An arginine near the tail of the chain marks this site on urease subunit gamma from Solirubrobacterales, amid charged helices and short loops. The binder is a nanobody of 115 residues. All structures and outcomes here are computed predictions, and none has been measured.

Target (possibly one domain of the protein): MQLTGRETERLLIFAAAELARRRMREGILLSHPDCVALASDVAMEAARAGRSYEEVQDSAAGIVGREQLLSGVAELLEQPLQVEATFGDGSRLVALRGLVRA

Starting nanobody: QVQLQESGGGLVQAGGSLRLSCAASGSKSDYLPITWYRQAPGKQREWVATMFYLYETIYASSVEGRFTLSRDNAKNTVYLQMNSLKPEDTAVYYCNLIRKRGDYWGQGTQVTVSS

The two are predicted to dock like this:
């Protein structure tokens, strides 16, 4: 299998997001990297599916609840998460905000 | 903006089924995550399930295999099918979404499961 560095990174994000989803199902509290992987995976797929920039930004809103997070993680997620996502006409940086449900 | 209305709750015997609805009005919301929570009297709010973009769904282990999320985009409605209900499922069920800086909740629908 011959993949570019970006294709390899995308697969690693997917795998990390799958671990995060498993942790959510089992009630294991999420770390900051778990949340980053999950939000990145969702946003990247929304862009790949042809959603607008604004819809992609919204696709990760409220993706985790505060009760699902390790101590301190909700505060780290107050800063916007920058994700490079592929749209129909090329890649763009998307700022994801509001990841945590109260 | 977005307004949410839950419906479909009621009284049911253990082992029974109910289907809850979360109807969204206002702007289109099919790309937004939708979450169900439940809260029994005197207890903290408990996460039940989330539907992510492109219909990926994640359930709490306590309900996995018994509860199923689905979506009707024409009606802008998310459904929570609850099968094999147990007395422990008794709670007020809420749907929730976040859009931009808004945190939107419905009023809740009561589910009571008698033994």
């Amino acid at each position: 299998m011959q993949l570019t560095g970006r294709e390899t990174e995308r697969l690693l994000i997917f795998a990390a997001a799958e671990l995060a989803r498993r942790r959510m199902r089992e009630g294991i509290l999420l770390s900051h990297p778990d949340c980053v992987a999950l939000a990145s995976d969702v946003a990247m797929e929304a862009a790949r599916a042809g959603r607008s920039y604004e819809e992609v930004q919204d696709s990760a809103a409220g993706i985790v609840g505060r009760e699902q997070l390790l101590s301190g993680v909700a505060e780290l997620l107050e800063q916007p998460l920058q994700v490079e996502a592929t749209f129909g006409d090329g890649s763009r940086l998307v700022a994801l905000r509001g990841l945590v449900r109260a | 903006q977005v307004q949410l209305q839950e419906s479909g709750g009621g009284l049911v015997q253990a082992g029974g089924s109910l289907r809850l609805s979360c109807a969204a009005s206002g702007s289109k919301s099919d790309y937004l995550p939708i979450t169900w929570y439940r809260q029994a009297p005197g207890k903290q709010r408990e996460w039940v399930a989330t539907m992510f973009y492109l219909y990926e769904t994640i359930y709490a282990s306590s309900v996995e295999g018994r509860f199923t999320l689905s979506r009707d985009n024409a009606k802008n409605t998310v459904y929570l099918q609850m099968n094999s209900l147990k007395p422990e499922d008794t709670a007020v069920y809420y749907c929730n979404l976040i859009r931009k800086r808004g945190d939107y909740w419905g009023q809740g629908t009561q589910v009571t499961v008698s033994s």

Numbering is sequential along each chain and follows no antibody scheme. Mutations always belong to the binder. Each design is compared with the template, the best design so far, which begins as the starting nanobody.

Q: What does Y31R/K100Y, in CDR1 and CDR3, do?

A: It ranks far worse. Y31 lies against the target's E55 and D58, while K100 only grazes the target's E54 and D58. The variant cannot be placed reliably, so there are no new contacts to explain the loss.

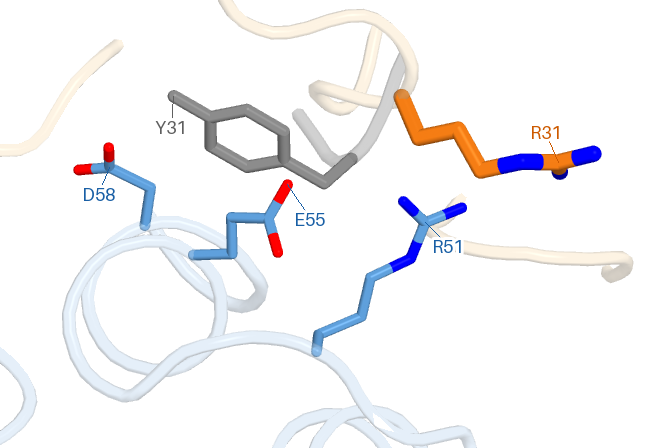
Y31R beside target R51, E55 and D58, with the old side chain in gray, the new in orange and target residues in blue. The close-ups each come from a single predicted structure, whose polar contacts are dashed; the text counts only contacts that most of the models share.

Q: How does P33I/F52Y/E56P, in CDR1 and CDR2, fare?

A: It is predicted to be neutral and is not kept. Position 33 moves from target S59 to G62. Y52 leaves target M24 but hydrogen-bonds to the backbone of target I63. P56 gives up a salt bridge with target R21 while escaping the like charges of target E18 and D41, so gains and losses may cancel.

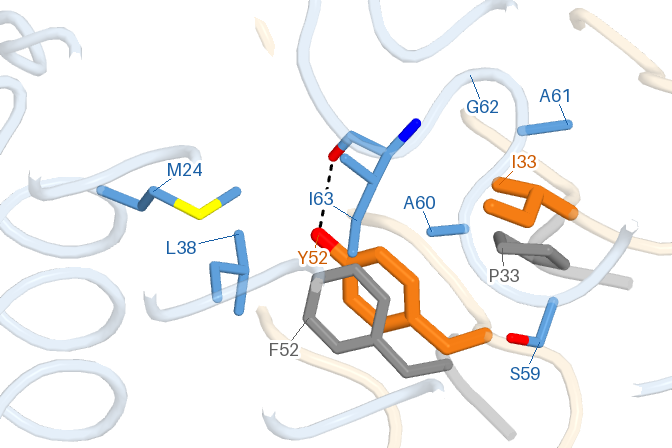
P33I and F52Y with target M24, S59, G62 and I63.

Q: What about Y31R/I98L/K100R, in CDR1 and CDR3?

A: Predicted affinity decreases. R31 and R100 form salt bridges with target E55 and D58, respectively, but R31 sits near the positive target R51, which loses its bridge to binder D30. L98 keeps target G62 and trades A61 and R101 for G98. These costs may outweigh the new charge pairs.

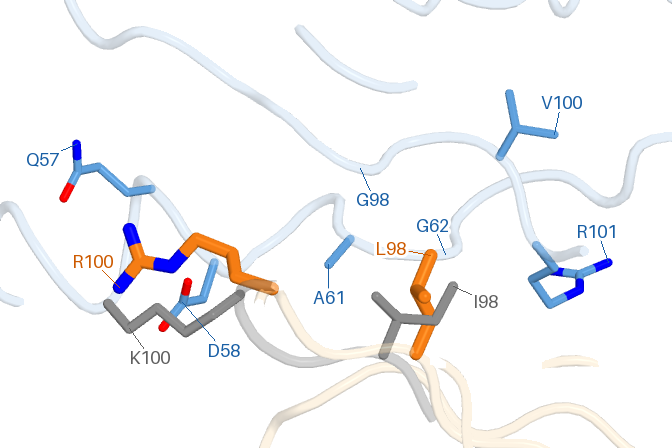
I98L and K100R with target D58, A61, G62, G98 and R101.

Q: What follows from D30R/T35S/R99V, in the same loops?

A: The design comes out behind in the prediction. S35 preserves threonine's hydrogen bond to target R101, but R30 and V99 find no lasting partners. Losing their salt bridges, to target R51 and D58 respectively, is a plausible cause.

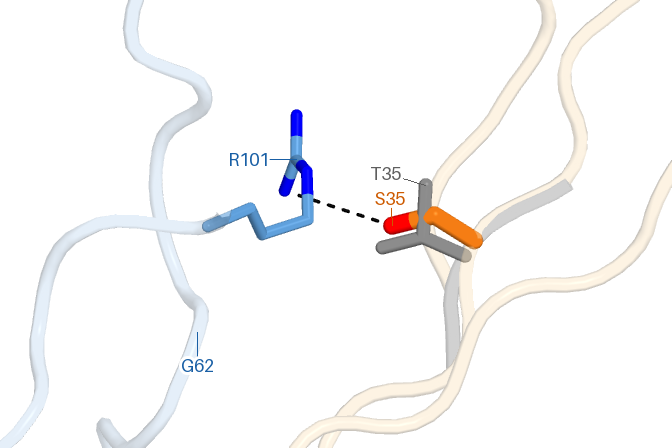
T35S with target G62 and R101.

Q: What do the prolines of T35P/R99P do?

A: The ranking hardly moves, and the template stays. P35 loses target R101, and P99 touches target D58 without a salt bridge. The nanobody shifts, bringing framework W47 against target R101 and taking Y37 away from target E67. The new fit may compensate for the lost bonds.

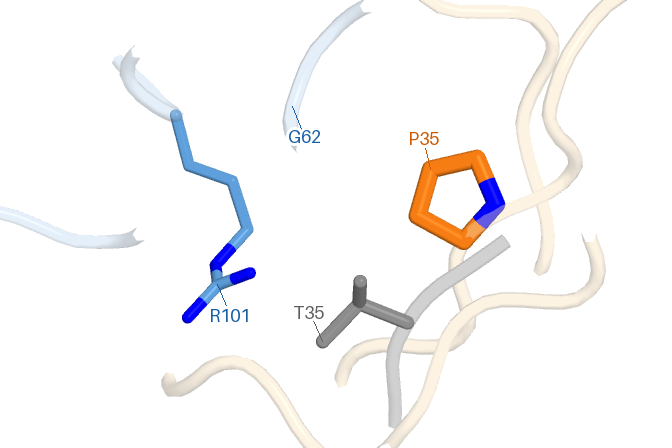
T35P with target G62 and R101.

Q: How does I58V, in CDR2, compare?

A: Predicted affinity increases greatly, and this becomes the template. Valine meets the same target residues as isoleucine: R21, M24 and R25. Elsewhere, binder P33 gains target A61 and binder E64 reaches target R25. A side chain one carbon smaller may seat better against this helix, though the contacts hardly explain so large a gain.

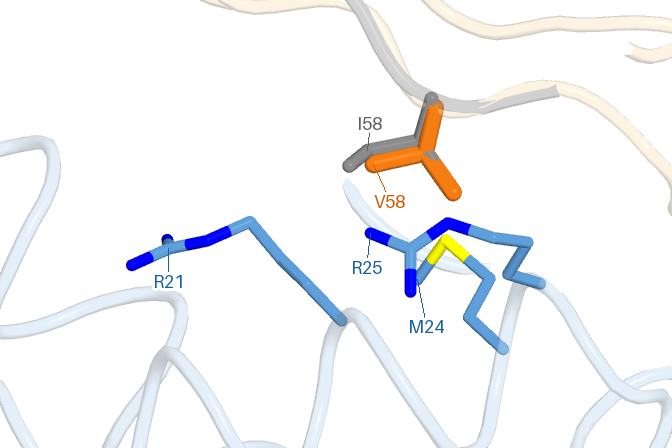
I58V against target R21, M24 and R25.

Q: What happens with D30S/F52P, in CDR1 and CDR2?

A: It is predicted to be strongly deleterious. In the template, D30 pairs with target R51, and F52 rests on the hydrophobic target M24 and I63. The variant has no dependable placement. Proline may both empty that patch and distort CDR2, but the mutations are not separated here.

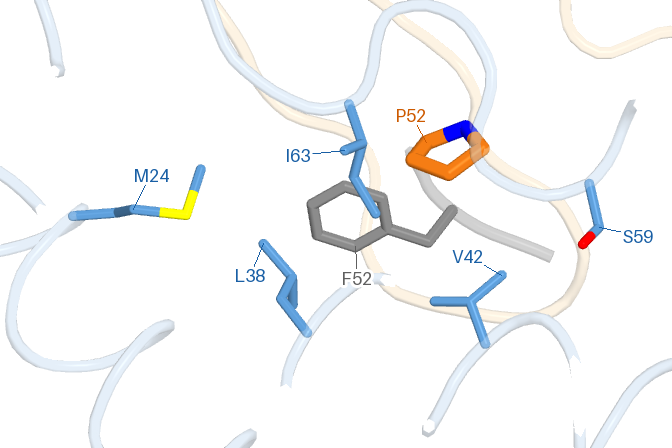
F52P with target M24, L38, V42 and I63.

Q: What does D103E, in CDR3, do?

A: It is computed to be favorable and is carried forward. Aspartate only brushes target A102, whereas glutamate hydrogen-bonds to its backbone and lies along target R101. The extra methylene probably supplies the reach, without changing the charge.

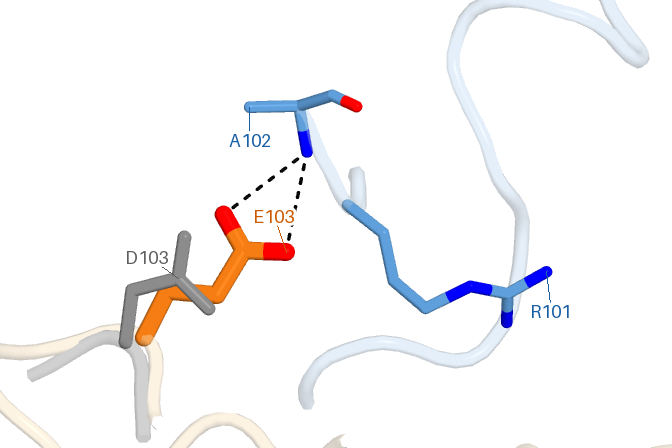
D103E with target R101 and A102.

Q: How does Y31S, in CDR1, fare?

A: The prediction is essentially unchanged, so the template remains. Tyrosine covers target R51, E55 and D58, while serine just skims R51 and E55. The ring apparently contributes little overall.

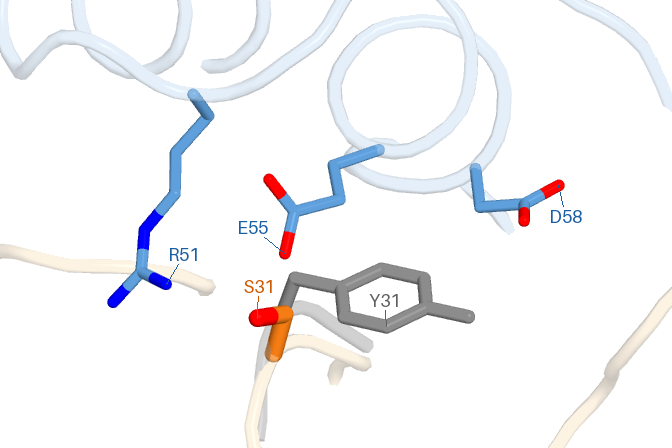
Y31S with target R51, E55 and D58.

Q: What about F52Y, in CDR2?

A: It is predicted to be neutral and is set aside. The added hydroxyl allows a hydrogen bond to the backbone of target I63. The ring keeps I63 and gains target V42 but leaves R21, M24 and L38, which looks like an even trade.

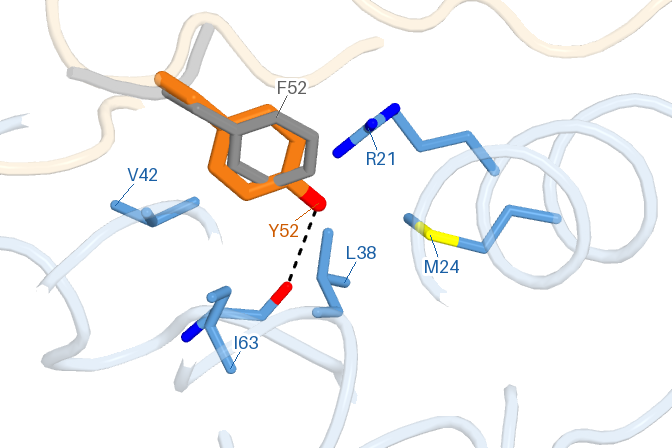
F52Y with target R21, M24, L38, V42 and I63.

Q: What follows from T35E/T50S/Y59I, in CDR1 and CDR2?

A: Predicted affinity decreases sharply, and no trustworthy complex emerges. In the template, T35 hydrogen-bonds to target R101, while T50 and Y59 are marginal to target R101 and R25, respectively. Glutamate could be too long for its spot despite the complementary charge, but the other mutations may share the blame.

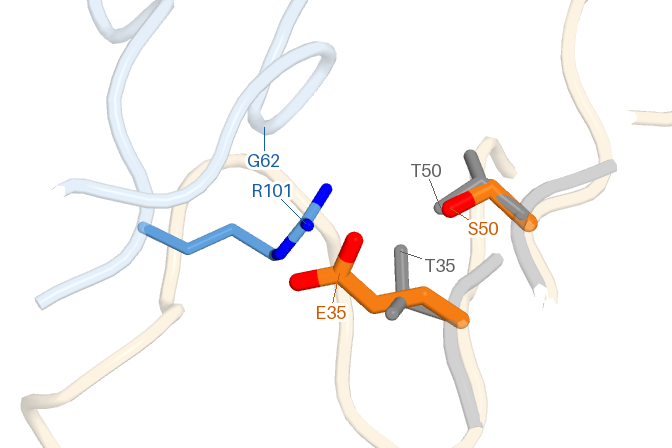
T35E and T50S laid onto the earlier design's pose, with target G62 and R101.

Q: How does Y59F, in CDR2, compare?

A: It ranks about the same and is not adopted. Either ring makes only glancing contact with target R25, so the hydroxyl seems to have little role in the interface.

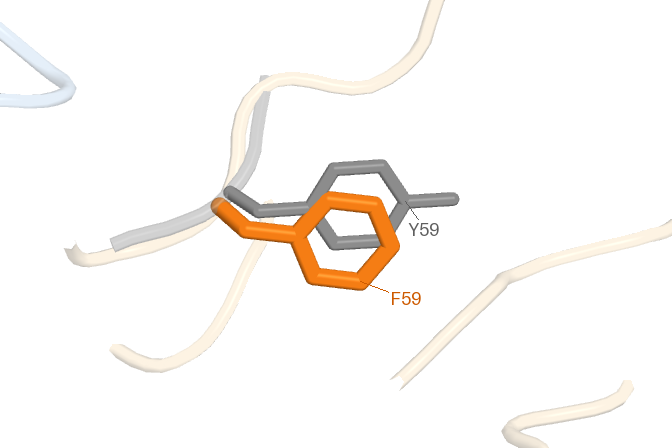
Y59F, with no target residue close enough to be drawn.

Q: What happens with D30S/Y55T, in CDR1 and CDR2?

A: The pair is predicted to be beneficial and becomes the template. S30 gives up the salt bridge to target R51, and neither residue at position 55 holds a consistent contact. The gain may be indirect: binder R99 now hydrogen-bonds to the backbone of target D58, and binder K100 leans on that residue. Since D30S is tolerated here, F52P is the likelier culprit in their earlier pairing.

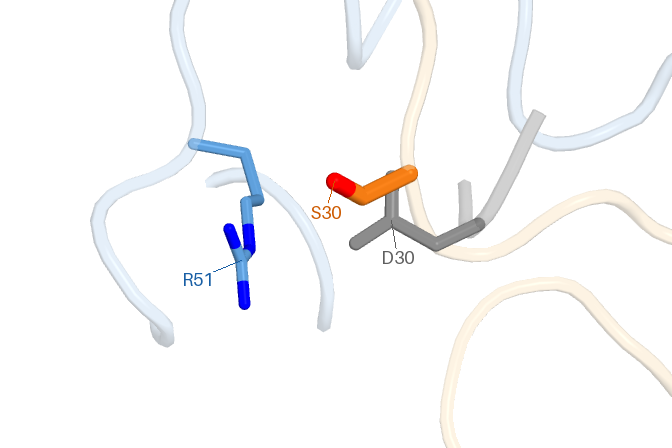
D30S with target R51.

Q: What does Y31S/Y53P/L54V, in CDR1 and CDR2, do?

A: It comes out ahead in the prediction, and all three mutations are kept. S31 moves from target R51 to E55. P53 leaves target A46, retains S59 and makes a backbone hydrogen bond to R51, as binder S30 now does too. Leucine at 54 meets only target E45, whereas valine also reaches A46, A49 and R51. Smaller side chains may let the loops settle closer, though the credit cannot be divided.

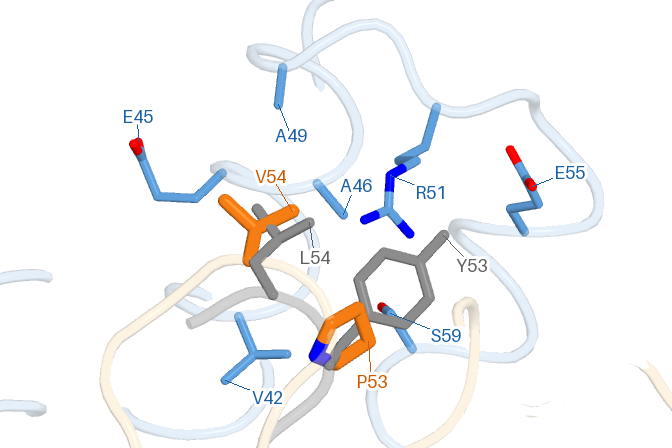
Y53P and L54V with target E45, A46, A49, R51 and S59.

Q: How does T35S alone, in CDR1, fare?

A: Predicted affinity holds steady, and the template stays. Serine lies against target R101 and hydrogen-bonds to it just as threonine does, suggesting that the methyl group is dispensable.

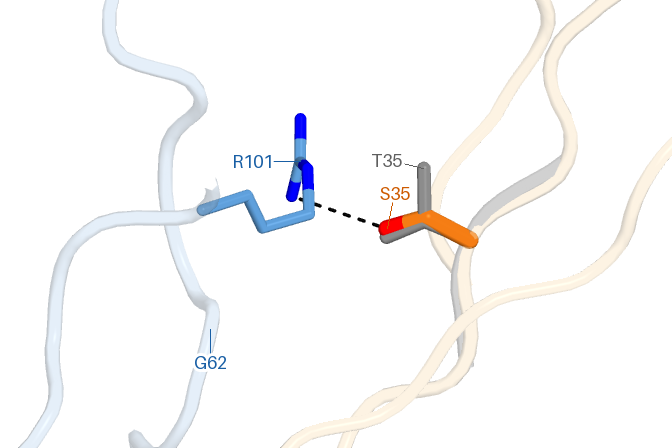
T35S with target G62 and R101.

Q: What about F52Y on this template?

A: It is again computed to be neutral and is not kept. Both rings contact target V42 and I63. Tyrosine adds its hydrogen bond to the target I63 backbone, and binder K100 pairs with target E54, but these bring no evident benefit. Burying a hydroxyl can cost as much as its bond returns.

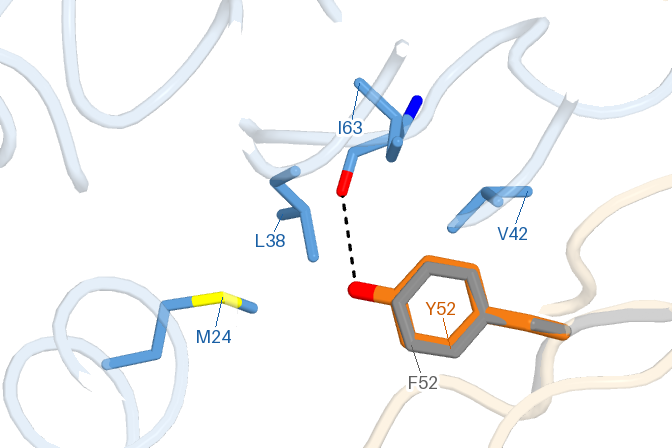
F52Y with target M24, L38, V42 and I63.

The best design overall carries D30S/Y31S/Y53P/L54V/Y55T/I58V/D103E. It ranks far better than the start, with a confidently predicted interface.

Final nanobody: QVQLQESGGGLVQAGGSLRLSCAASGSKSSSLPITWYRQAPGKQREWVATMFPVTETVYASSVEGRFTLSRDNAKNTVYLQMNSLKPEDTAVYYCNLIRKRGEYWGQGTQVTVSS

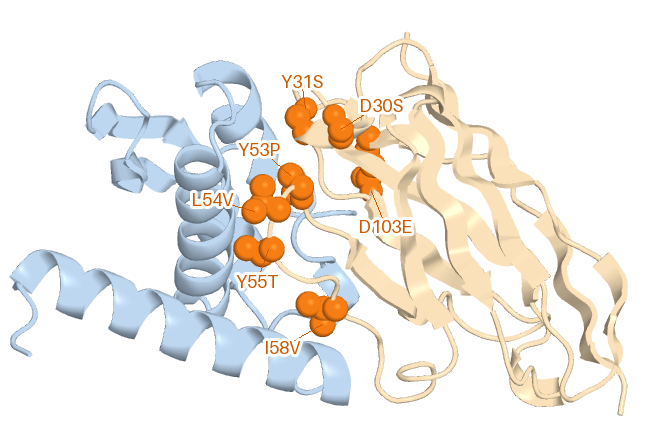
The whole final complex, with the target pale blue, the binder pale orange and side chains that differ from the start as orange spheres.

What does this target want from a binder? Around target R101 and A102, the predictions favor a small hydroxyl side chain at binder position 35, framework Y37 and R45 as hydrogen-bond partners, and the reach of glutamate at 103. Binder I98 adds hydrophobic contact with target A61, G62 and R101.

Along the helices, they favor compact residues: valine at binder 58 against target R21, and P53 with V54 near target A46, A49 and R51. An aromatic ring at binder 52, with or without a hydroxyl, suits target V42 and I63. The final model also pairs binder R99 with target E54 and D58, binder K28 with target E55, and binder E56 with target R21, though none of these bridges is shown to be essential.

The predictions argue for caution with arginine at binder 30 or 31, near target R51, and with proline at 52, glutamate at 35 and tyrosine at 100, although each appears only alongside other mutations. Overall, they favor a close fit over simply adding salt bridges or hydrogen bonds.